Q: The target is a bacterial helix-turn-helix domain-containing protein.

Target sequence: MAKQPIYLTKEEREFVENYAKNGSHNAHLITRAKILLTLDRTGKKDHMRISRTAERHDVSRNTVYNIIDDFHNSKDITEFLTRKKRETPPVPAKIDGEVEAHIIALACSEVPEGYSRWTVRLIAEKAVELKIIDSISYVSVHHILKKHNLSLI

Starting minibinder: SKKEELKAMAMRLKRMKKMRKRLKRIIKKYKSKKVKRLLRRHLKKLEKKMKALKKAYKAKKAQ

A: All structures and binding outcomes here are predictions, with no experimental measurements behind them.

Q: In the binder's second helix, H42 rests against target A105. What would you expect H42->F to do to binding?

A: Probably weaken it greatly. The variant has no reliable modelled pose, so contacts cannot explain why. The starting design stays.

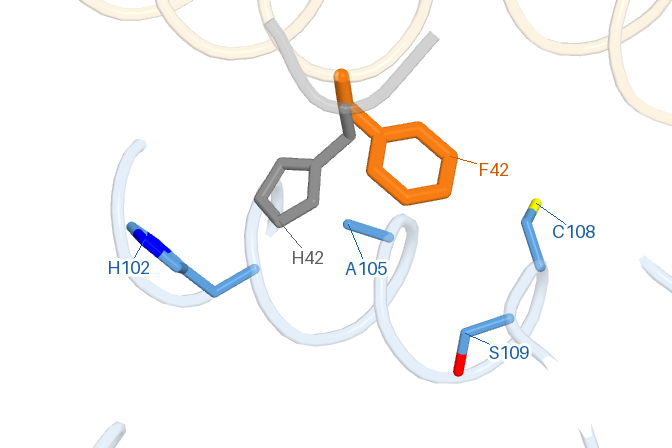
H42->F near target A105, C108 and S109, with the old side chain gray, the new one orange and target residues blue. Dashes in these pictures mark polar contacts in a single prediction; the text counts only contacts that most of the models share.

Q: In the first helix, M19 touches target C108 and S109, while I26 meets target I104, H148 and L150. Do M19->Y and I26->H make the binder stickier in the model?

A: No, far less sticky, with no dependable pose. Tyrosine may crowd the site, or histidine may be too polar there. Both are dropped.

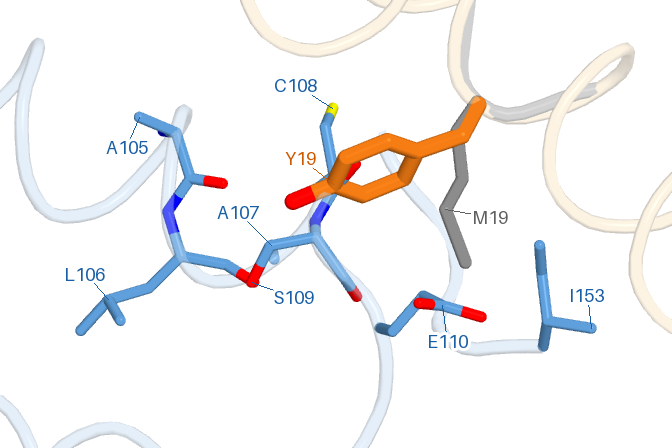
M19->Y, overlaid on the earlier pose, near target C108 and S109.

Q: Binder L38, in the second helix, lies against target A101 and H102. Does L38->G gain or lose predicted affinity?

A: It loses a great deal, and its placement becomes uncertain. Glycine removes the side chain and may loosen the helix. Leucine stays.

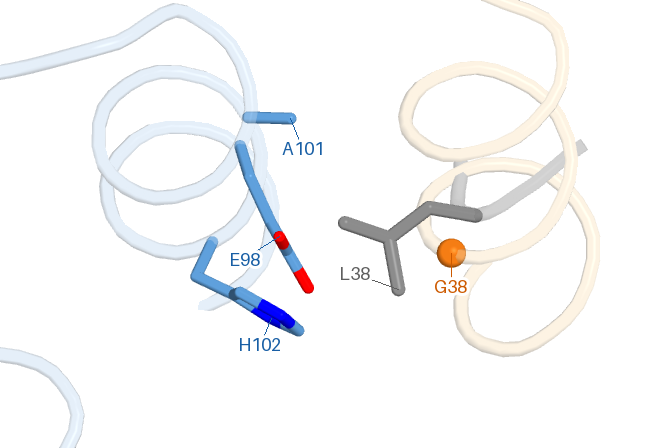
L38->G beside target A101 and H102.

Q: Is L38->Q, at that same contact, predicted to bind more strongly?

A: No, far more weakly, without a convincing pose. Glutamine has similar bulk, but its polar amide probably suits the alanine surface poorly. It is discarded.

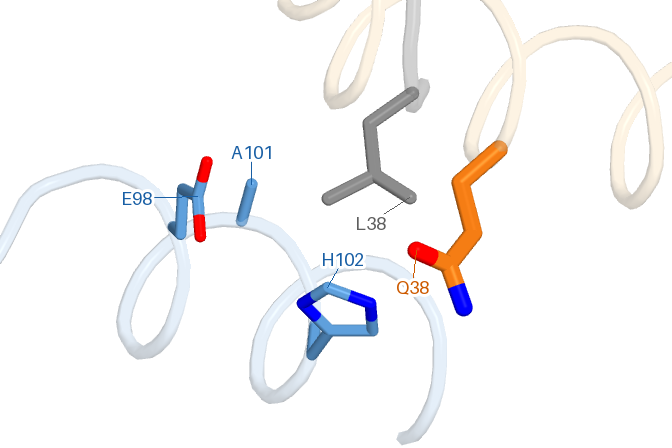
L38->Q beside target A101 and H102.

Q: What would you expect from the shorter amide, L38->N?

A: Probably much weaker binding, again with no settled pose. Asparagine resembles leucine in shape, suggesting that nonpolar character matters here. The starting design remains.

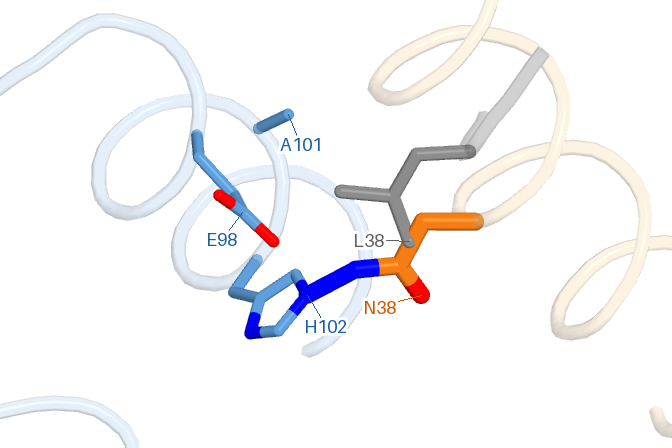
L38->N beside target A101 and H102.

Q: Does combining M19->N, L38->F and H42->F, at the contacts with target C108, A101 and A105 respectively, make the modelled binder stickier?

A: Yes, far stickier, and this becomes the best design so far. N19 touches target C108 and hydrogen-bonds to its backbone. F38 covers A101, H102 and A105, and F42 covers A105, C108 and S109, though binder R22 loses a hydrogen bond to S151. The rings plausibly blanket the target's small side chains. Since H42->F alone fares badly, context matters, and no single replacement earns the credit.

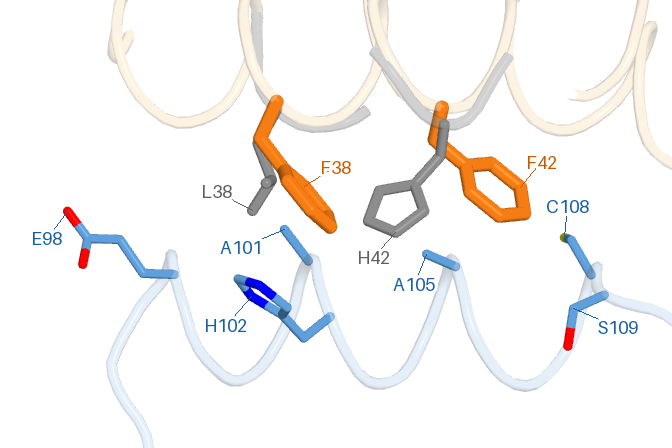
L38->F and H42->F near target A101, H102, A105, C108 and S109.

Q: Binder K18, in the first helix, grazes target I153, and F38 spans A101, H102 and A105. Does the variant with K18->L and F38->I gain or lose predicted affinity?

A: Neither; it is about unchanged and is not kept. L18 settles against I153, while I38 touches E98, A101 and H102 but misses A105. Gains and losses may cancel.

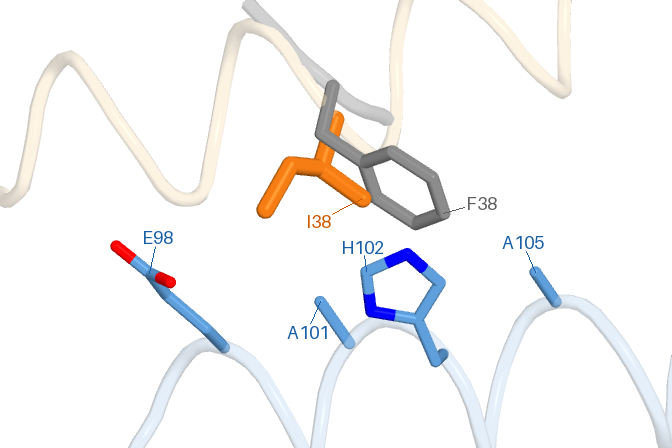
F38->I beside target E98, A101, H102 and A105.

Q: Binder L23, in the first helix, contacts target C108. Is L23->P predicted to bind more strongly?

A: No, far more weakly, with no trustworthy pose. Proline lacks a backbone hydrogen-bond donor and probably distorts the helix. Leucine stays.

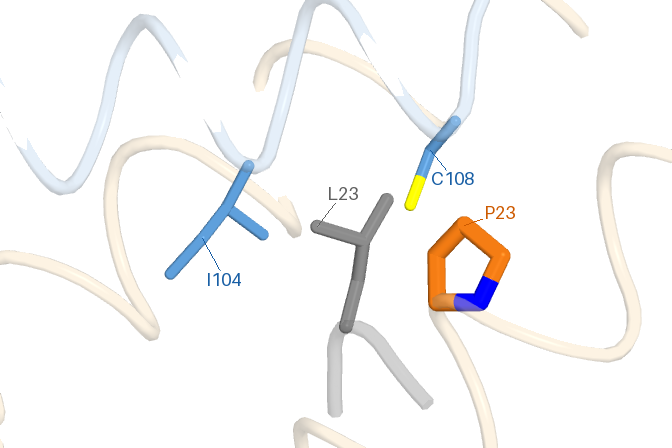
L23->P near target I104 and C108.

Q: Along the second helix, K34 forms a salt bridge with target E98, F38 covers A101, H102 and A105, and L39 touches A101. What would you expect from K34->R, F38->Y and L39->Q?

A: Probably much weaker binding, and the pose is unresolved. Arginine preserves the charge, so added polarity at 38 or 39 is a plausible cause, though unproven. None is kept.

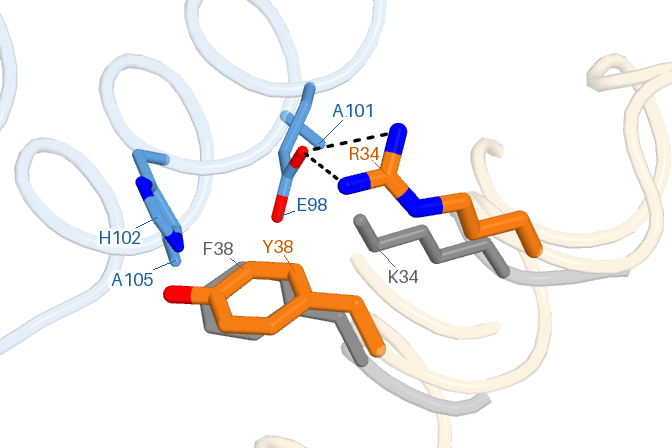
F38->Y and K34->R near target E98, A101, H102 and A105.

Q: Binder N19 hydrogen-bonds to the backbone of target C108. Does N19->T make the modelled binder stickier?

A: No, far less sticky, so asparagine stays. T19 still touches C108 but loses that bond, perhaps because it is too short. Binder M16 also leaves target E110, and R22 loses its bond to the S151 backbone.

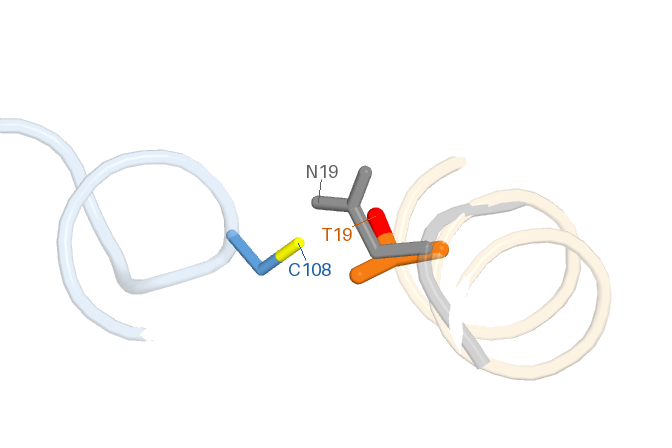
N19->T beside target C108.

Q: Binder K18 brushes target I153, K29 in the first helix has no lasting contact, and L39 meets A101. Does the variant with K18->Q, K29->I and L39->Q gain or lose predicted affinity?

A: It loses heavily, lacks a reliable pose and is dropped. L39->Q appears in both this and an earlier poor variant, hinting that 39 should be nonpolar, but it is never tested alone.

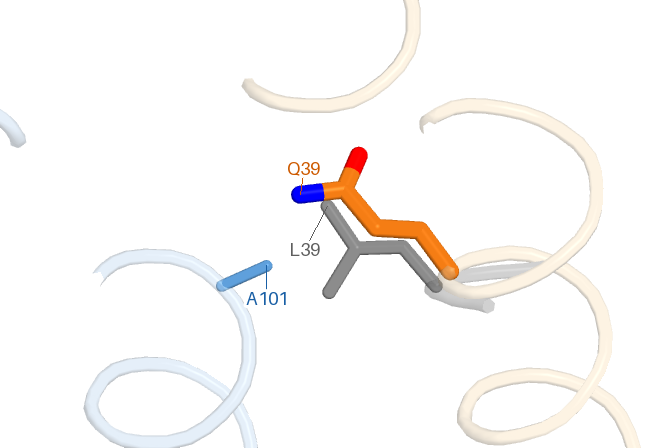
L39->Q, overlaid on the earlier pose, beside target A101.

Q: With L23 against target C108 and F38 over A101, H102 and A105, is the variant with L23->E and F38->R predicted to bind more strongly?

A: No, far more weakly, with no clear pose. Burying charge at either nonpolar contact is probably costly. Both are discarded.

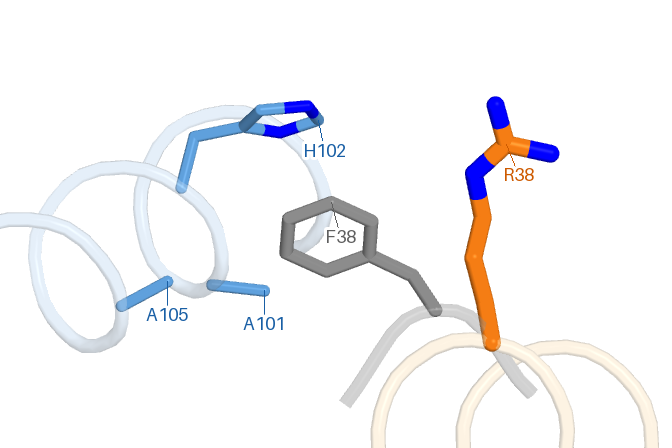
F38->R, overlaid on the earlier pose, near target A101, H102 and A105.

Q: Binder F38, L39 and F42 together cover the target from A101 to S109. What would you expect from F38->Y, L39->F and F42->G?

A: Probably much weaker binding, with uncertain placement. Losing the ring at 42 may uncover the surface, or the larger neighbours may crowd it. The best design so far stands.

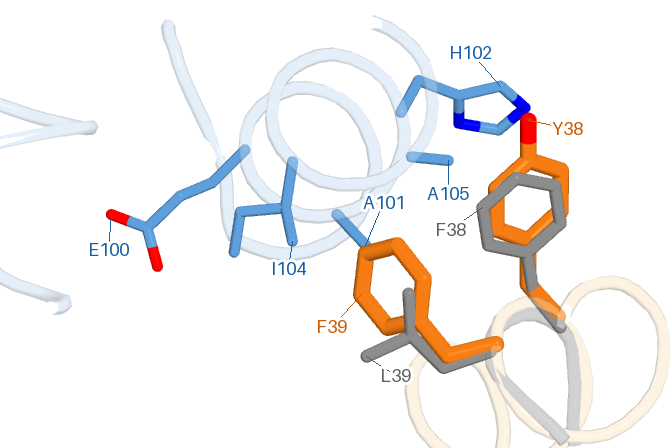
F38->Y and L39->F, overlaid on the earlier pose, near target A101, H102 and A105.

Q: In the first helix, M16 touches target E110, and I26 meets I104, H148 and L150. Do M16->F and I26->V make the modelled binder stickier?

A: No, about equally sticky, and neither is adopted. F16 keeps the E110 contact, while V26 reaches only I104. A smaller nonpolar residue seems tolerable at 26, at least in this pairing.

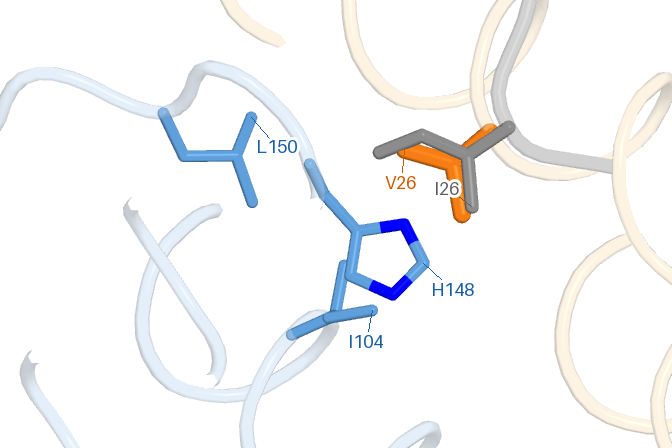
I26->V near target I104, H148 and L150.

Q: Binder R22, in the first helix, leans on target L150 and hydrogen-bonds to the S151 backbone. Does R22->Q gain or lose predicted affinity?

A: It gains, becoming the best design so far. Q22 preserves both interactions and also nestles against S151, while binder K18 now bonds to S151 and presses against I153. The shorter, neutral side chain may let this loop sit closer.

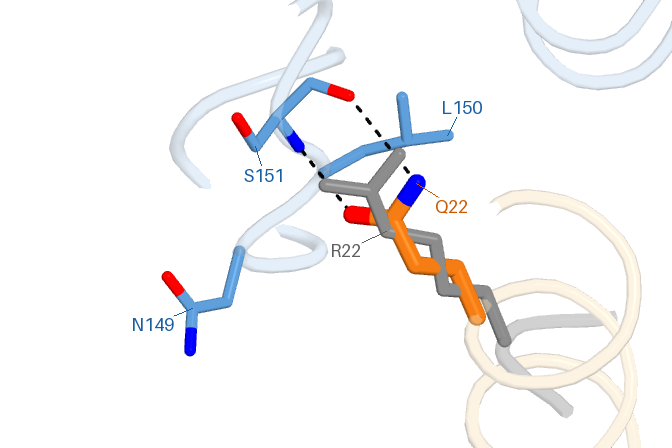
R22->Q beside target N149, L150 and S151.

Q: Binder K18 now hydrogen-bonds to target S151 and the I153 backbone, while V35, in the second helix, skims G97 and A101. Is the variant with K18->H and V35->G predicted to bind more strongly?

A: Yes, it appears to, and both are carried forward. H18 bonds to the side chain and backbone of S151 and rests on I153, while G35 makes only glancing contact. Binder R15 gains bonds to the S116 and I153 backbones, although Y30 loses its H148 bond and K34 its E98 salt bridge. Better loop contacts may outweigh those losses, but either replacement could be responsible.

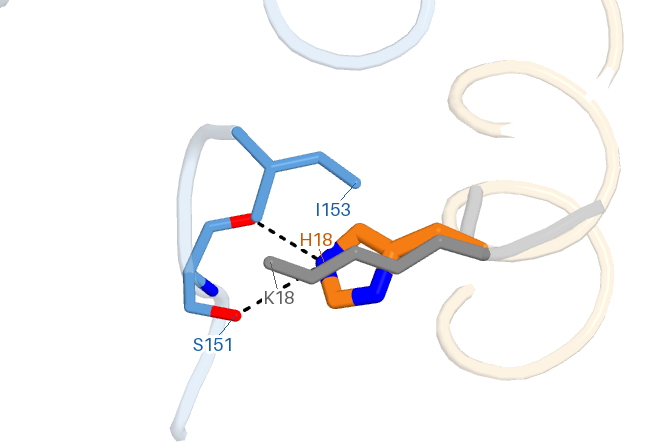
K18->H beside target S151 and I153.

Q: In the first helix, R12 forms a salt bridge with target E110, and R25 hydrogen-bonds to the H148 and N149 backbones. What would you expect R12->I and R25->I to do to binding?

A: Probably little, and they are not kept. Neither isoleucine holds a steady contact, suggesting that these arginine interactions contribute little overall, perhaps because water competes for them.

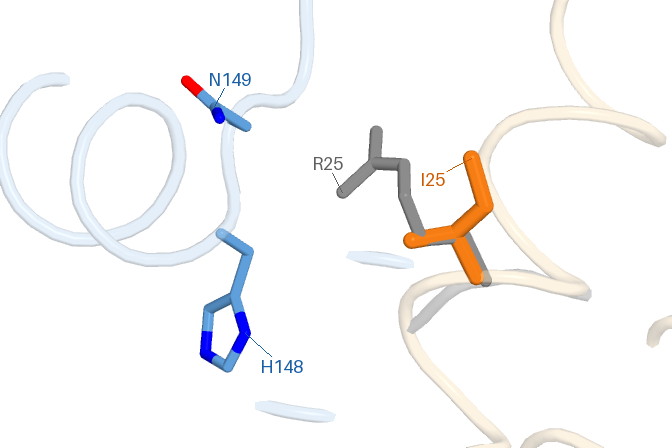
R25->I near target H148 and N149.

Q: Which design is best overall?

A: The one carrying K18->H, M19->N, R22->Q, V35->G, L38->F and H42->F, predicted to bind far better than the start.

Final sequence: SKKEELKAMAMRLKRMKHNRKQLKRIIKKYKSKKGKRFLRRFLKKLEKKMKALKKAYKAKKAQ

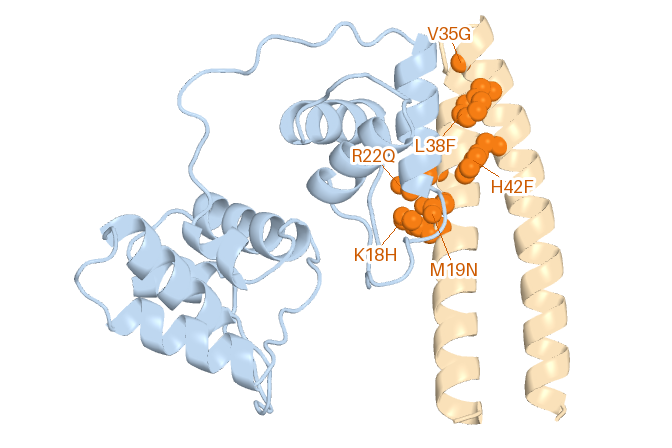
The final complex, with the target pale blue, the binder pale orange and changed side chains as orange spheres.

Q: What does this target want from a binder?

A: The predictions favor nonpolar cover for the target helix bearing A101, I104, A105 and C108. Binder F38 and F42 supply it, supported by L23, I26, L39 and the loop residue Y30. Alongside, they favor polar side chains that reach the target's backbone: N19 for C108, and H18 and Q22 for S151. The arginines at 12 and 25 appear replaceable.

They argue against glycine or polar amides at 38, threonine at 19 and proline at 23, and less certainly against charge or added polarity at 23 and 39. Phenylalanine at 42 is favored only alongside the replacements at 19 and 38, so neighbouring changes are best judged together.